Tuning a minibinder against an NlpC/P60 protein

The target is an NlpC/P60 domain-containing protein from Desulfovibrionaceae.

Target sequence: MAAWYEQYVGKPWKGIPNPPDSYTCGELARAVLRDQCGIDAPEILADAFSLRSCINAMRNPGYYGLRPLAPTEQPQQFDVVFLLRTTMQDHVGIAVDSLDGLMIMHCQQGPGVTMGSIAELHGLGFRHMLWHRHVALDRGTPCPR

Starting minibinder: MLREIRRTMREILRARARGDYRRGFRLINRLYDLVVEFARESGVEVEGLDELKEDVRDAEEDVLEEGFEPLLIVAYVALARVVEEILRRRQ

Computed backbone of the complex, before any changes:
Amino acid sequence: MAAWYEQYVGKPWKGIPNPPDSYTCGELARAVLRDQCGIDAPEILADAFSLRSCINAMRNPGYYGLRPLAPTEQPQQFDVVFLLRTTMQDHVGIAVDSLDGLMIMHCQQGPGVTMGSIAELHGLGFRHMLWHRHVALDRGTPCPR
Amino acid sequence: MLREIRRTMREILRARARGDYRRGFRLINRLYDLVVEFARESGVEVEGLDELKEDVRDAEEDVLEEGFEPLLIVAYVALARVVEEILRRRQ
């Protein structure tokens, strides 16, 4: 049986995406939560990570439904990671349990949907990772694996 | 000026790594002042600096009073992007 994430890998990036045929980084994460977990989240735009937007999201987590992980928490499958760089647009990925351990699935202009380890994404310059978990996942919403 | 900015940026990351958020935001506020001066020295008019100062103040309050620790690195990145924009626009 093919792993659930194989349906996404290799799909192209498009600025106006048409899931399941194409994605942006934020629409990929939204699509995975919707498709795999039954969680309906608003579209997560890469440039929505301004300081004001992050303040608003943390003060009112009901908008995205995402809460930041505590420093003692470890990322797990279906957690959303904001990937920050000082010289490029913000980026979004989603955690996947793979046979090689935890991976981040994300969609970039050019390569499209790919997966990489945390270390590999650090090597690509995504040095600041802000992990979030959807509140529905805290309540034990069953998701395929 | 750029040397002092880069030193302050490194100190912020060290404060974050140690969990010293009070020091982290003292350094963030220093970085803001350095960035304003750097824009002035560079002849670059950066839009939204007043709003950014307000946002930094709100982030500091949220981190220190509500425990929203990730806002420290978000504030850092916001200021670092202004530095990069100044560098790009001055040539």
């Amino acid at each position: 049986m093919a792993a659930w994430y194989e349906q996404y890998v290799g799909k192209p990036w498009k600025g106006i995406p048409n899931p399941p045929d194409s994605y942006t980084c934020g629409e990929l994460a939204r699509a995975v939560l919707r498709d795999q977990c039954g969680i309906d989240a608003p579209e997560i735009l890469a440039d929505a990570f301004s300081l004001r937007s992050c303040i608003n999201a943390m003060r009112n987590p009901g908008y995205y439904g995402l809460r930041p992980l505590a420093p003692t928490e470890q990322p797990q499958q279906f957690d959303v990671v904001f990937l920050l760089r000082t010289t490029m647009q913000d980026h979004v990925g989603i955690a996947v349990d793979s046979l090689d351990g935890l991976m981040i699935m994300h969609c970039q202009q050019g390569p499209g949907v790919t997966m990489g380890s945390i270390a590999e994404l650090h090597g690509l310059g995504f040095r600041h990772m802000l992990w979030h978990r959807h509140v529905a996942l805290d309540r034990g919403t069953p998701c395929p694996r | 000026m750029l040397r002092e900015i880069r030193r302050t940026m490194r100190e912020i990351l060290r404060a974050r790594a140690r969990g010293d958020y009070r020091r982290g935001f003292r350094l963030i506020n220093r970085l803001y002042d350095l960035v304003v001066e750097f824009a002035r020295e560079s002849g670059v008019e950066v839009e939204g600096l007043d709003e950014l100062k307000e946002d930094v103040r709100d982030a500091e309050e949220d981190v220190l009073e509500e425990g929203f620790e990730p806002l420290l690195i978000v504030a850092y990145v916001a200021l670092a992007r202004v530095v990069e924009e100044i560098l790009r626009r001055r040539q």

All structures and mutation effects here are inferred from computer predictions, and none has been measured.

Does the binder mutation Arg81Lys undermine what the starting design already does well? Result: No, it builds on it, improving predicted binding. Both side chains, on the binder's fourth helix, rest against the target's Thr86 and form a salt bridge with its Asp90. Lysine lacks arginine's hydrogen bond to the backbone of target Arg85 in this model, so the contacts don't explain the gain. The Lys81 design becomes the running best.

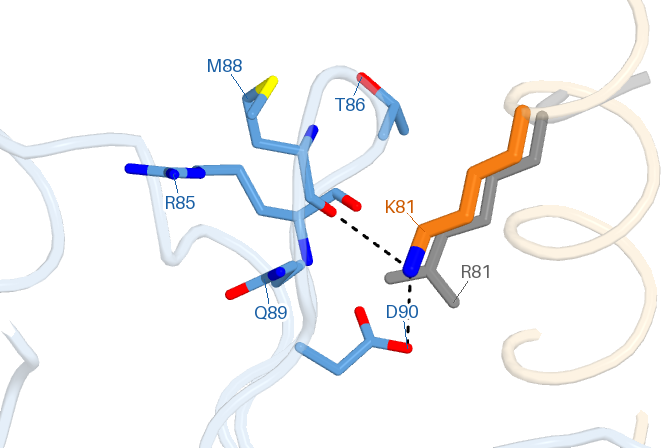
Arg81Lys near target Arg85, Thr86 and Asp90, with the old side chain in gray, the new one in orange and target residues in blue. These views use one predicted model apiece and draw its polar contacts as dashes; a bond that most other predictions lack is treated as absent in the text.

Is the pair Asp55Gln and Pro70Glu beneficial, detrimental or neutral? Result: Beneficial, according to the prediction. On the binder's third helix, Gln55 still lies against target Leu51 and Arg52 but gives up the salt bridge to Arg52. On the fourth, Glu70 keeps proline's contact with target Met58, reaches Leu130 and hydrogen-bonds to His132, while binder Ile73 also gains contact with target Leu130. This wider footprint may outweigh the lost bridge, though neither mutation is tested alone. Both join the running best.

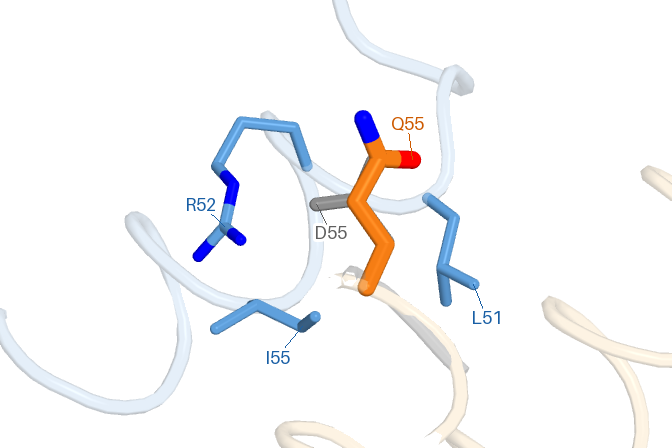
Asp55Gln beside target Leu51, Arg52 and Ile55.

True or false: Asp62Ser with Phe68Leu strengthens binding. Result: False; predicted binding is essentially unchanged. Binder position 62, on the third helix, trades its salt bridge with target Arg59 for a hydrogen bond. The binder's Glu66 and the backbone of its Asp58 also engage that arginine, perhaps compensating. In the binder's loop, Leu68 covers target Met58 and Arg59 as phenylalanine did. The running best stays as it is.

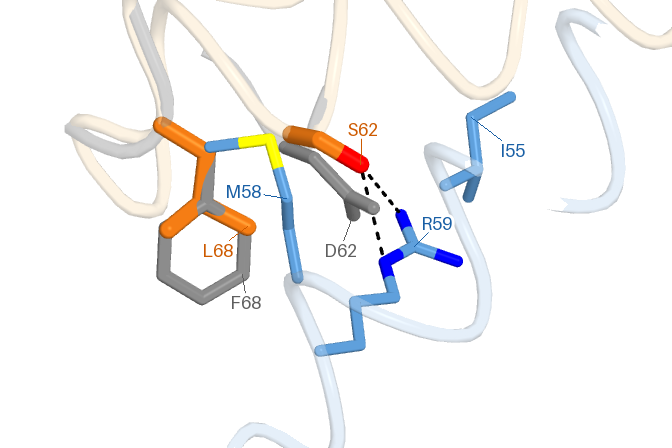
Asp62Ser and Phe68Leu near target Ile55, Met58 and Arg59.

How would Lys81Glu change the interaction with the target? Result: It is predicted to weaken it greatly. Glutamate still touches target Thr86 and adds Met88, but it puts a negative charge beside the target's Asp90, where lysine made a salt bridge. Turning attraction into repulsion probably accounts for the loss, and Lys81 stays.

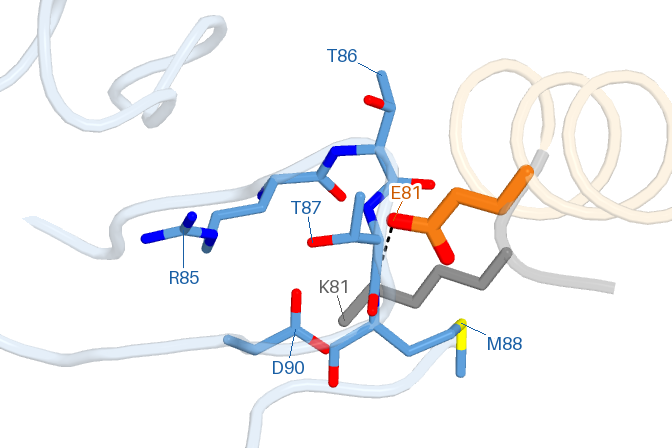
Lys81Glu among target Thr86, Met88 and Asp90.

Do Val77Ile and Glu84Leu together undermine the running best? Result: Yes, predicted binding falls sharply. On the binder's fourth helix, Val77 sat against target Leu84, and Glu84 against target Thr87. The variant cannot be placed reliably on the target, so its contacts are unknown. Isoleucine might crowd its site, or leucine might suit the polar threonine loop poorly, but this round cannot separate the two.

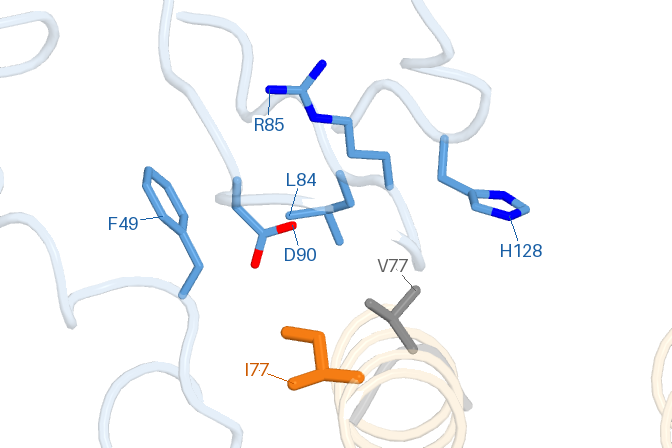
Val77Ile laid onto the earlier design's pose, near target Phe49, Leu84 and His128.

Which label fits Val77Tyr: beneficial, detrimental or neutral? Result: Detrimental, with weaker predicted binding. Tyrosine keeps valine's contact with target Leu84, adds Arg85, Thr86 and His128, and hydrogen-bonds to the histidine. Further along the helix, however, binder Ala80 loses target Thr86 and binder Glu84 loses target Thr87. The large ring seems to win its own contacts by propping the end of the helix away, so Val77 remains.

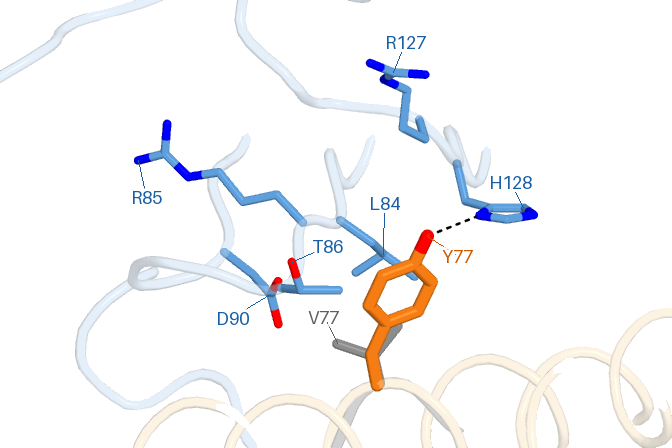
Val77Tyr with target Leu84, Arg85, Thr86 and His128.

True or false: combining Asp58Trp and Phe68Met tightens binding. Result: False; modelled binding gets much weaker. Asp58, on the binder's third helix, formed a salt bridge with target Arg52, whereas tryptophan leans on target Arg59 instead. Binder Met68 keeps the loop's contacts with target Met58 and Arg59. The missing charge pair is a plausible cause, although the methionine may contribute too. Neither mutation is kept.

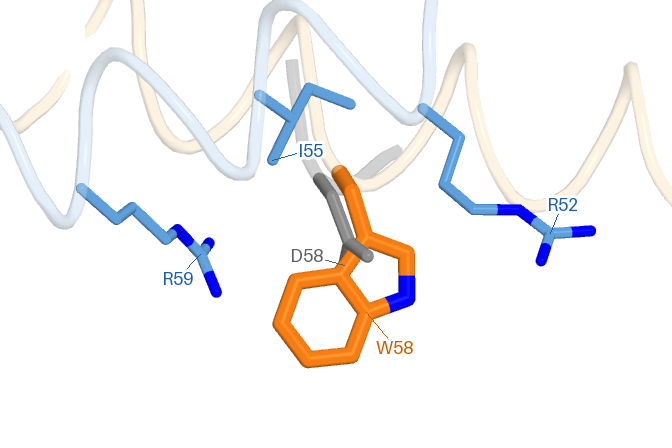
Asp58Trp near target Arg52, Ile55 and Arg59.

What would Ala59Tyr and Lys81Tyr do to the interaction? Result: They are expected to weaken it severely. Binder Ala59, on the third helix, nestled against target Ile55, and binder Lys81 paired with target Asp90. No dependable binding position emerges for the variant. One tyrosine adds bulk where a methyl group fitted and the other removes a positive charge, so either could be responsible.

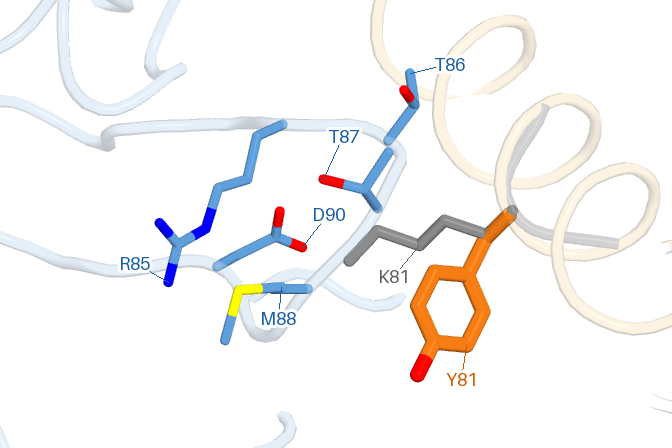
Lys81Tyr laid onto the earlier design's pose, near target Arg85, Thr86 and Asp90.

Does Ala80Val undercut the running best? Result: Yes, it lowers predicted binding a great deal. Alanine and valine both touch target Thr86 from the binder's fourth helix, so the contacts alone offer no explanation. Valine is wider, branches close to the backbone and favors helices less, any of which could matter in a close fit. Ala80 is retained.

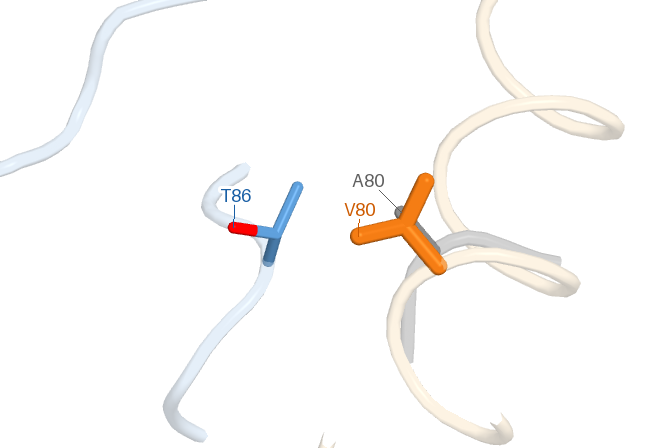
Ala80Val facing target Thr86.

Is Val74Tyr beneficial, detrimental or neutral? Result: Strongly detrimental in the prediction. From the binder's fourth helix, Val74 fitted against Leu51 and Cys54, a nonpolar patch on a target helix. With tyrosine, the model finds no convincing arrangement of the two proteins. A long aromatic side chain with a polar tip is probably too much for a space that suits valine.

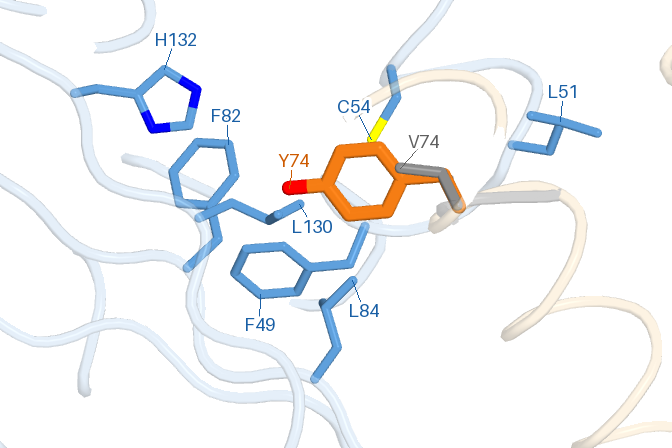
Val74Tyr laid onto the earlier design's pose, near target Phe49, Leu51, Cys54 and Leu84.

True or false: Leu71Thr plus Ile73Asn strengthens binding. Result: False; predicted binding drops steeply. Both positions lie on the binder's fourth helix, where Leu71 covered target Cys54, Ile55 and Met58, and Ile73 met target His128 and Leu130. The variant's placement is too uncertain to read contacts from. Smaller, polar side chains presumably cover this largely greasy surface poorly, though the share of each mutation is unknown.

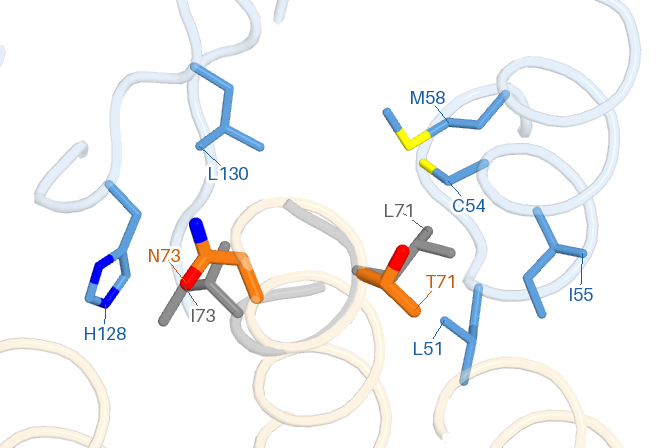
Leu71Thr and Ile73Asn laid onto the earlier design's pose, near target Cys54, Ile55, Met58, His128 and Leu130.

How would Gln55Glu with Phe68Ile alter the interaction? Result: The model suggests it likely wouldn't change. Binder Glu55 lies against target Leu51 and Arg52 just as glutamine did, forming no salt bridge despite its charge. Binder Ile68 keeps contact with target Met58 and Arg59. Both positions seem to accept a similar side chain, and the running best keeps Gln55 and Phe68.

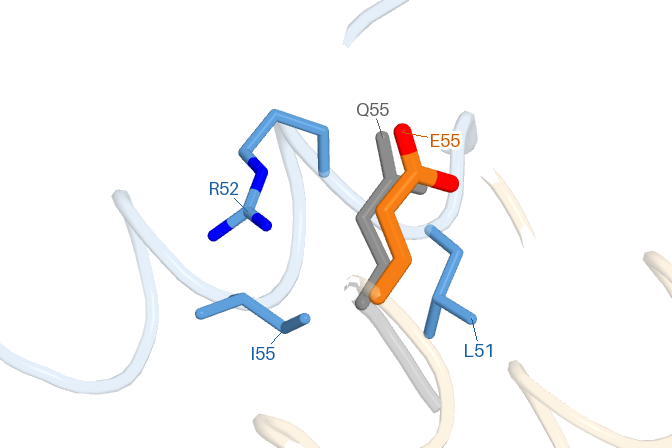
Gln55Glu beside target Leu51, Arg52 and Ile55.

Do Asp62Trp and Phe68Ile undermine the running best? Result: Yes, computed binding is far weaker. Binder Trp62 lies on target Met58 and Arg59 with no salt bridge, and binder Ile68 touches only Met58. The binder's Asp58 loses its bridge to target Arg52, which pairs with binder Glu51 instead, and binder Ala59 leaves target Ile55. Since Ile68 was tolerated in the previous round's pair, the bulky tryptophan may be shifting the third helix, but it is not tested alone.

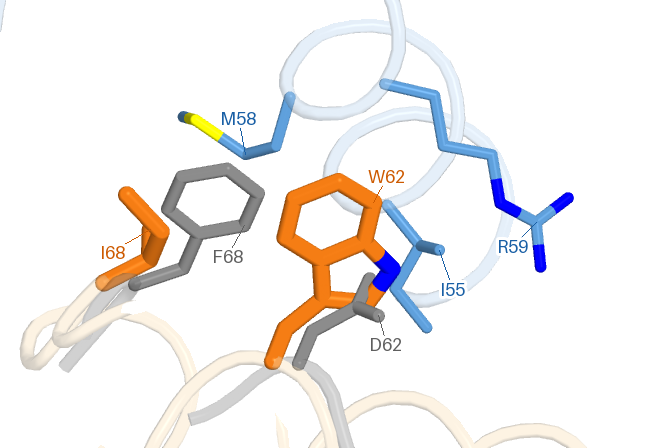
Asp62Trp and Phe68Ile near target Ile55, Met58 and Arg59.

Would you call Val56Ala beneficial, detrimental or neutral? Result: Detrimental, by a wide predicted margin. Val56, on the binder's third helix, only grazed target Leu51, yet the alanine variant has no trustworthy docked position. So faint a contact hardly explains the loss. The valine may instead support the binder's own core, holding the contacting helices in place.

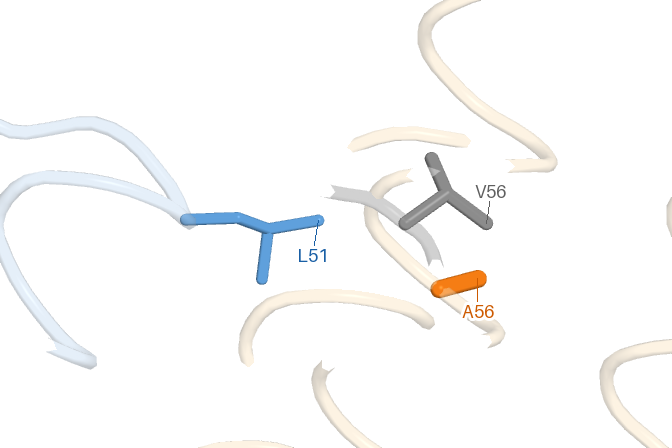
Val56Ala near target Leu51.

True or false: Glu84Asp strengthens binding. Result: True, predicted binding improves. Near the end of the binder's fourth helix, aspartate touches target Thr87 as glutamate did, with the same charge on a side chain one carbon shorter. It may sit more comfortably against the target's loop, but the contacts show no clear reason. Asp84 enters the running best.

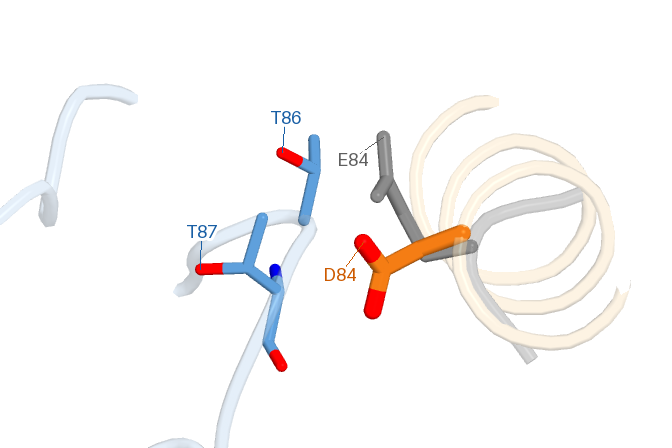
Glu84Asp beside target Thr86 and Thr87.

How would Arg16Trp affect the interaction? Result: It would weaken it considerably, the model predicts. Arg16, on the binder's first helix, just brushed target Leu130, and tryptophan makes no consistent target contact. Elsewhere, binder Phe68 loses target Arg59, binder Ile73 loses target Leu130, and binder Lys81 loses a hydrogen bond to the backbone of target Arg85, present in the running best. These scattered losses suggest that the ring disturbs how the binder sits, and Arg16 stays.

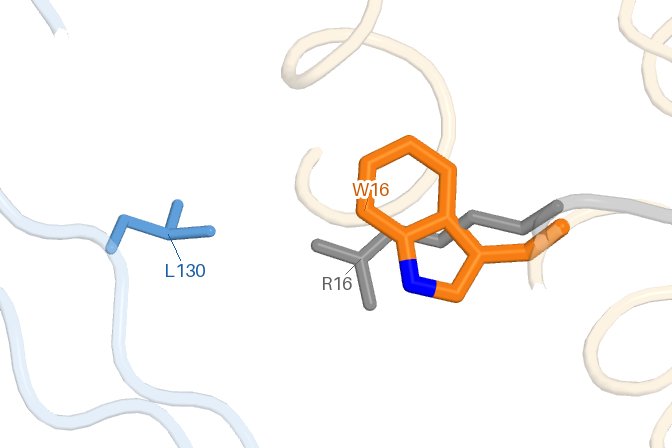
Arg16Trp near target Leu130.

The best design overall carries Asp55Gln, Pro70Glu, Arg81Lys and Glu84Asp. Its interface is modelled with confidence, and its predicted binding is far better than the starting design's.

Final minibinder: MLREIRRTMREILRARARGDYRRGFRLINRLYDLVVEFARESGVEVEGLDELKEQVRDAEEDVLEEGFEELLIVAYVALAKVVDEILRRRQ

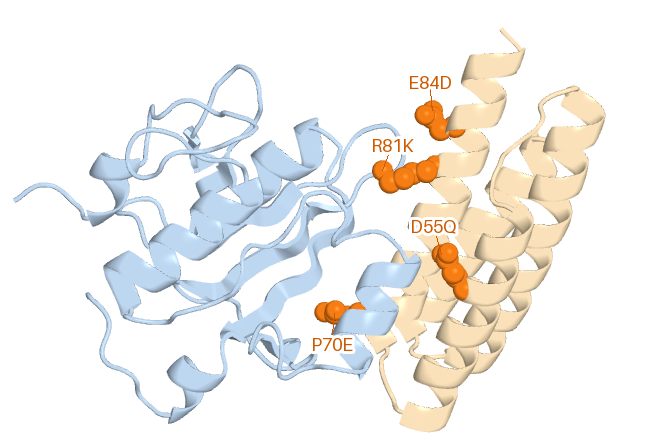
The final complex, with the target in pale blue, the binder in pale orange and side chains that differ from the start as orange spheres.

For this target, the predictions favor a snug hydrophobic center. Binder Ala59, Leu71, Val74 and Ala75 cover the target helix bearing Leu51, Cys54, Ile55 and Met58, while binder Ile73 and Val77 meet the target's strands at Leu84, His128 and Leu130. Binder position 68 appears to accept phenylalanine, leucine or isoleucine, and position 55 glutamine or glutamate.

Around that center, they favor matched charges and hydrogen bonds: binder Asp58 for target Arg52, a polar partner such as binder Asp62 for target Arg59, binder Glu70 for target His132, and binder Lys81 for target Asp90. Short side chains, binder Ala80 and Asp84, suit the target's Thr86 and Thr87.

The predictions argue against an acid at binder position 81, aromatic rings at 74 or 77, added bulk at 80, and making 71 and 73 polar together. Every variant that introduces tryptophan or tyrosine fares worse in the model, even when it adds contacts. Binder Arg16 and Val56 are also best preserved, however little of the target they touch.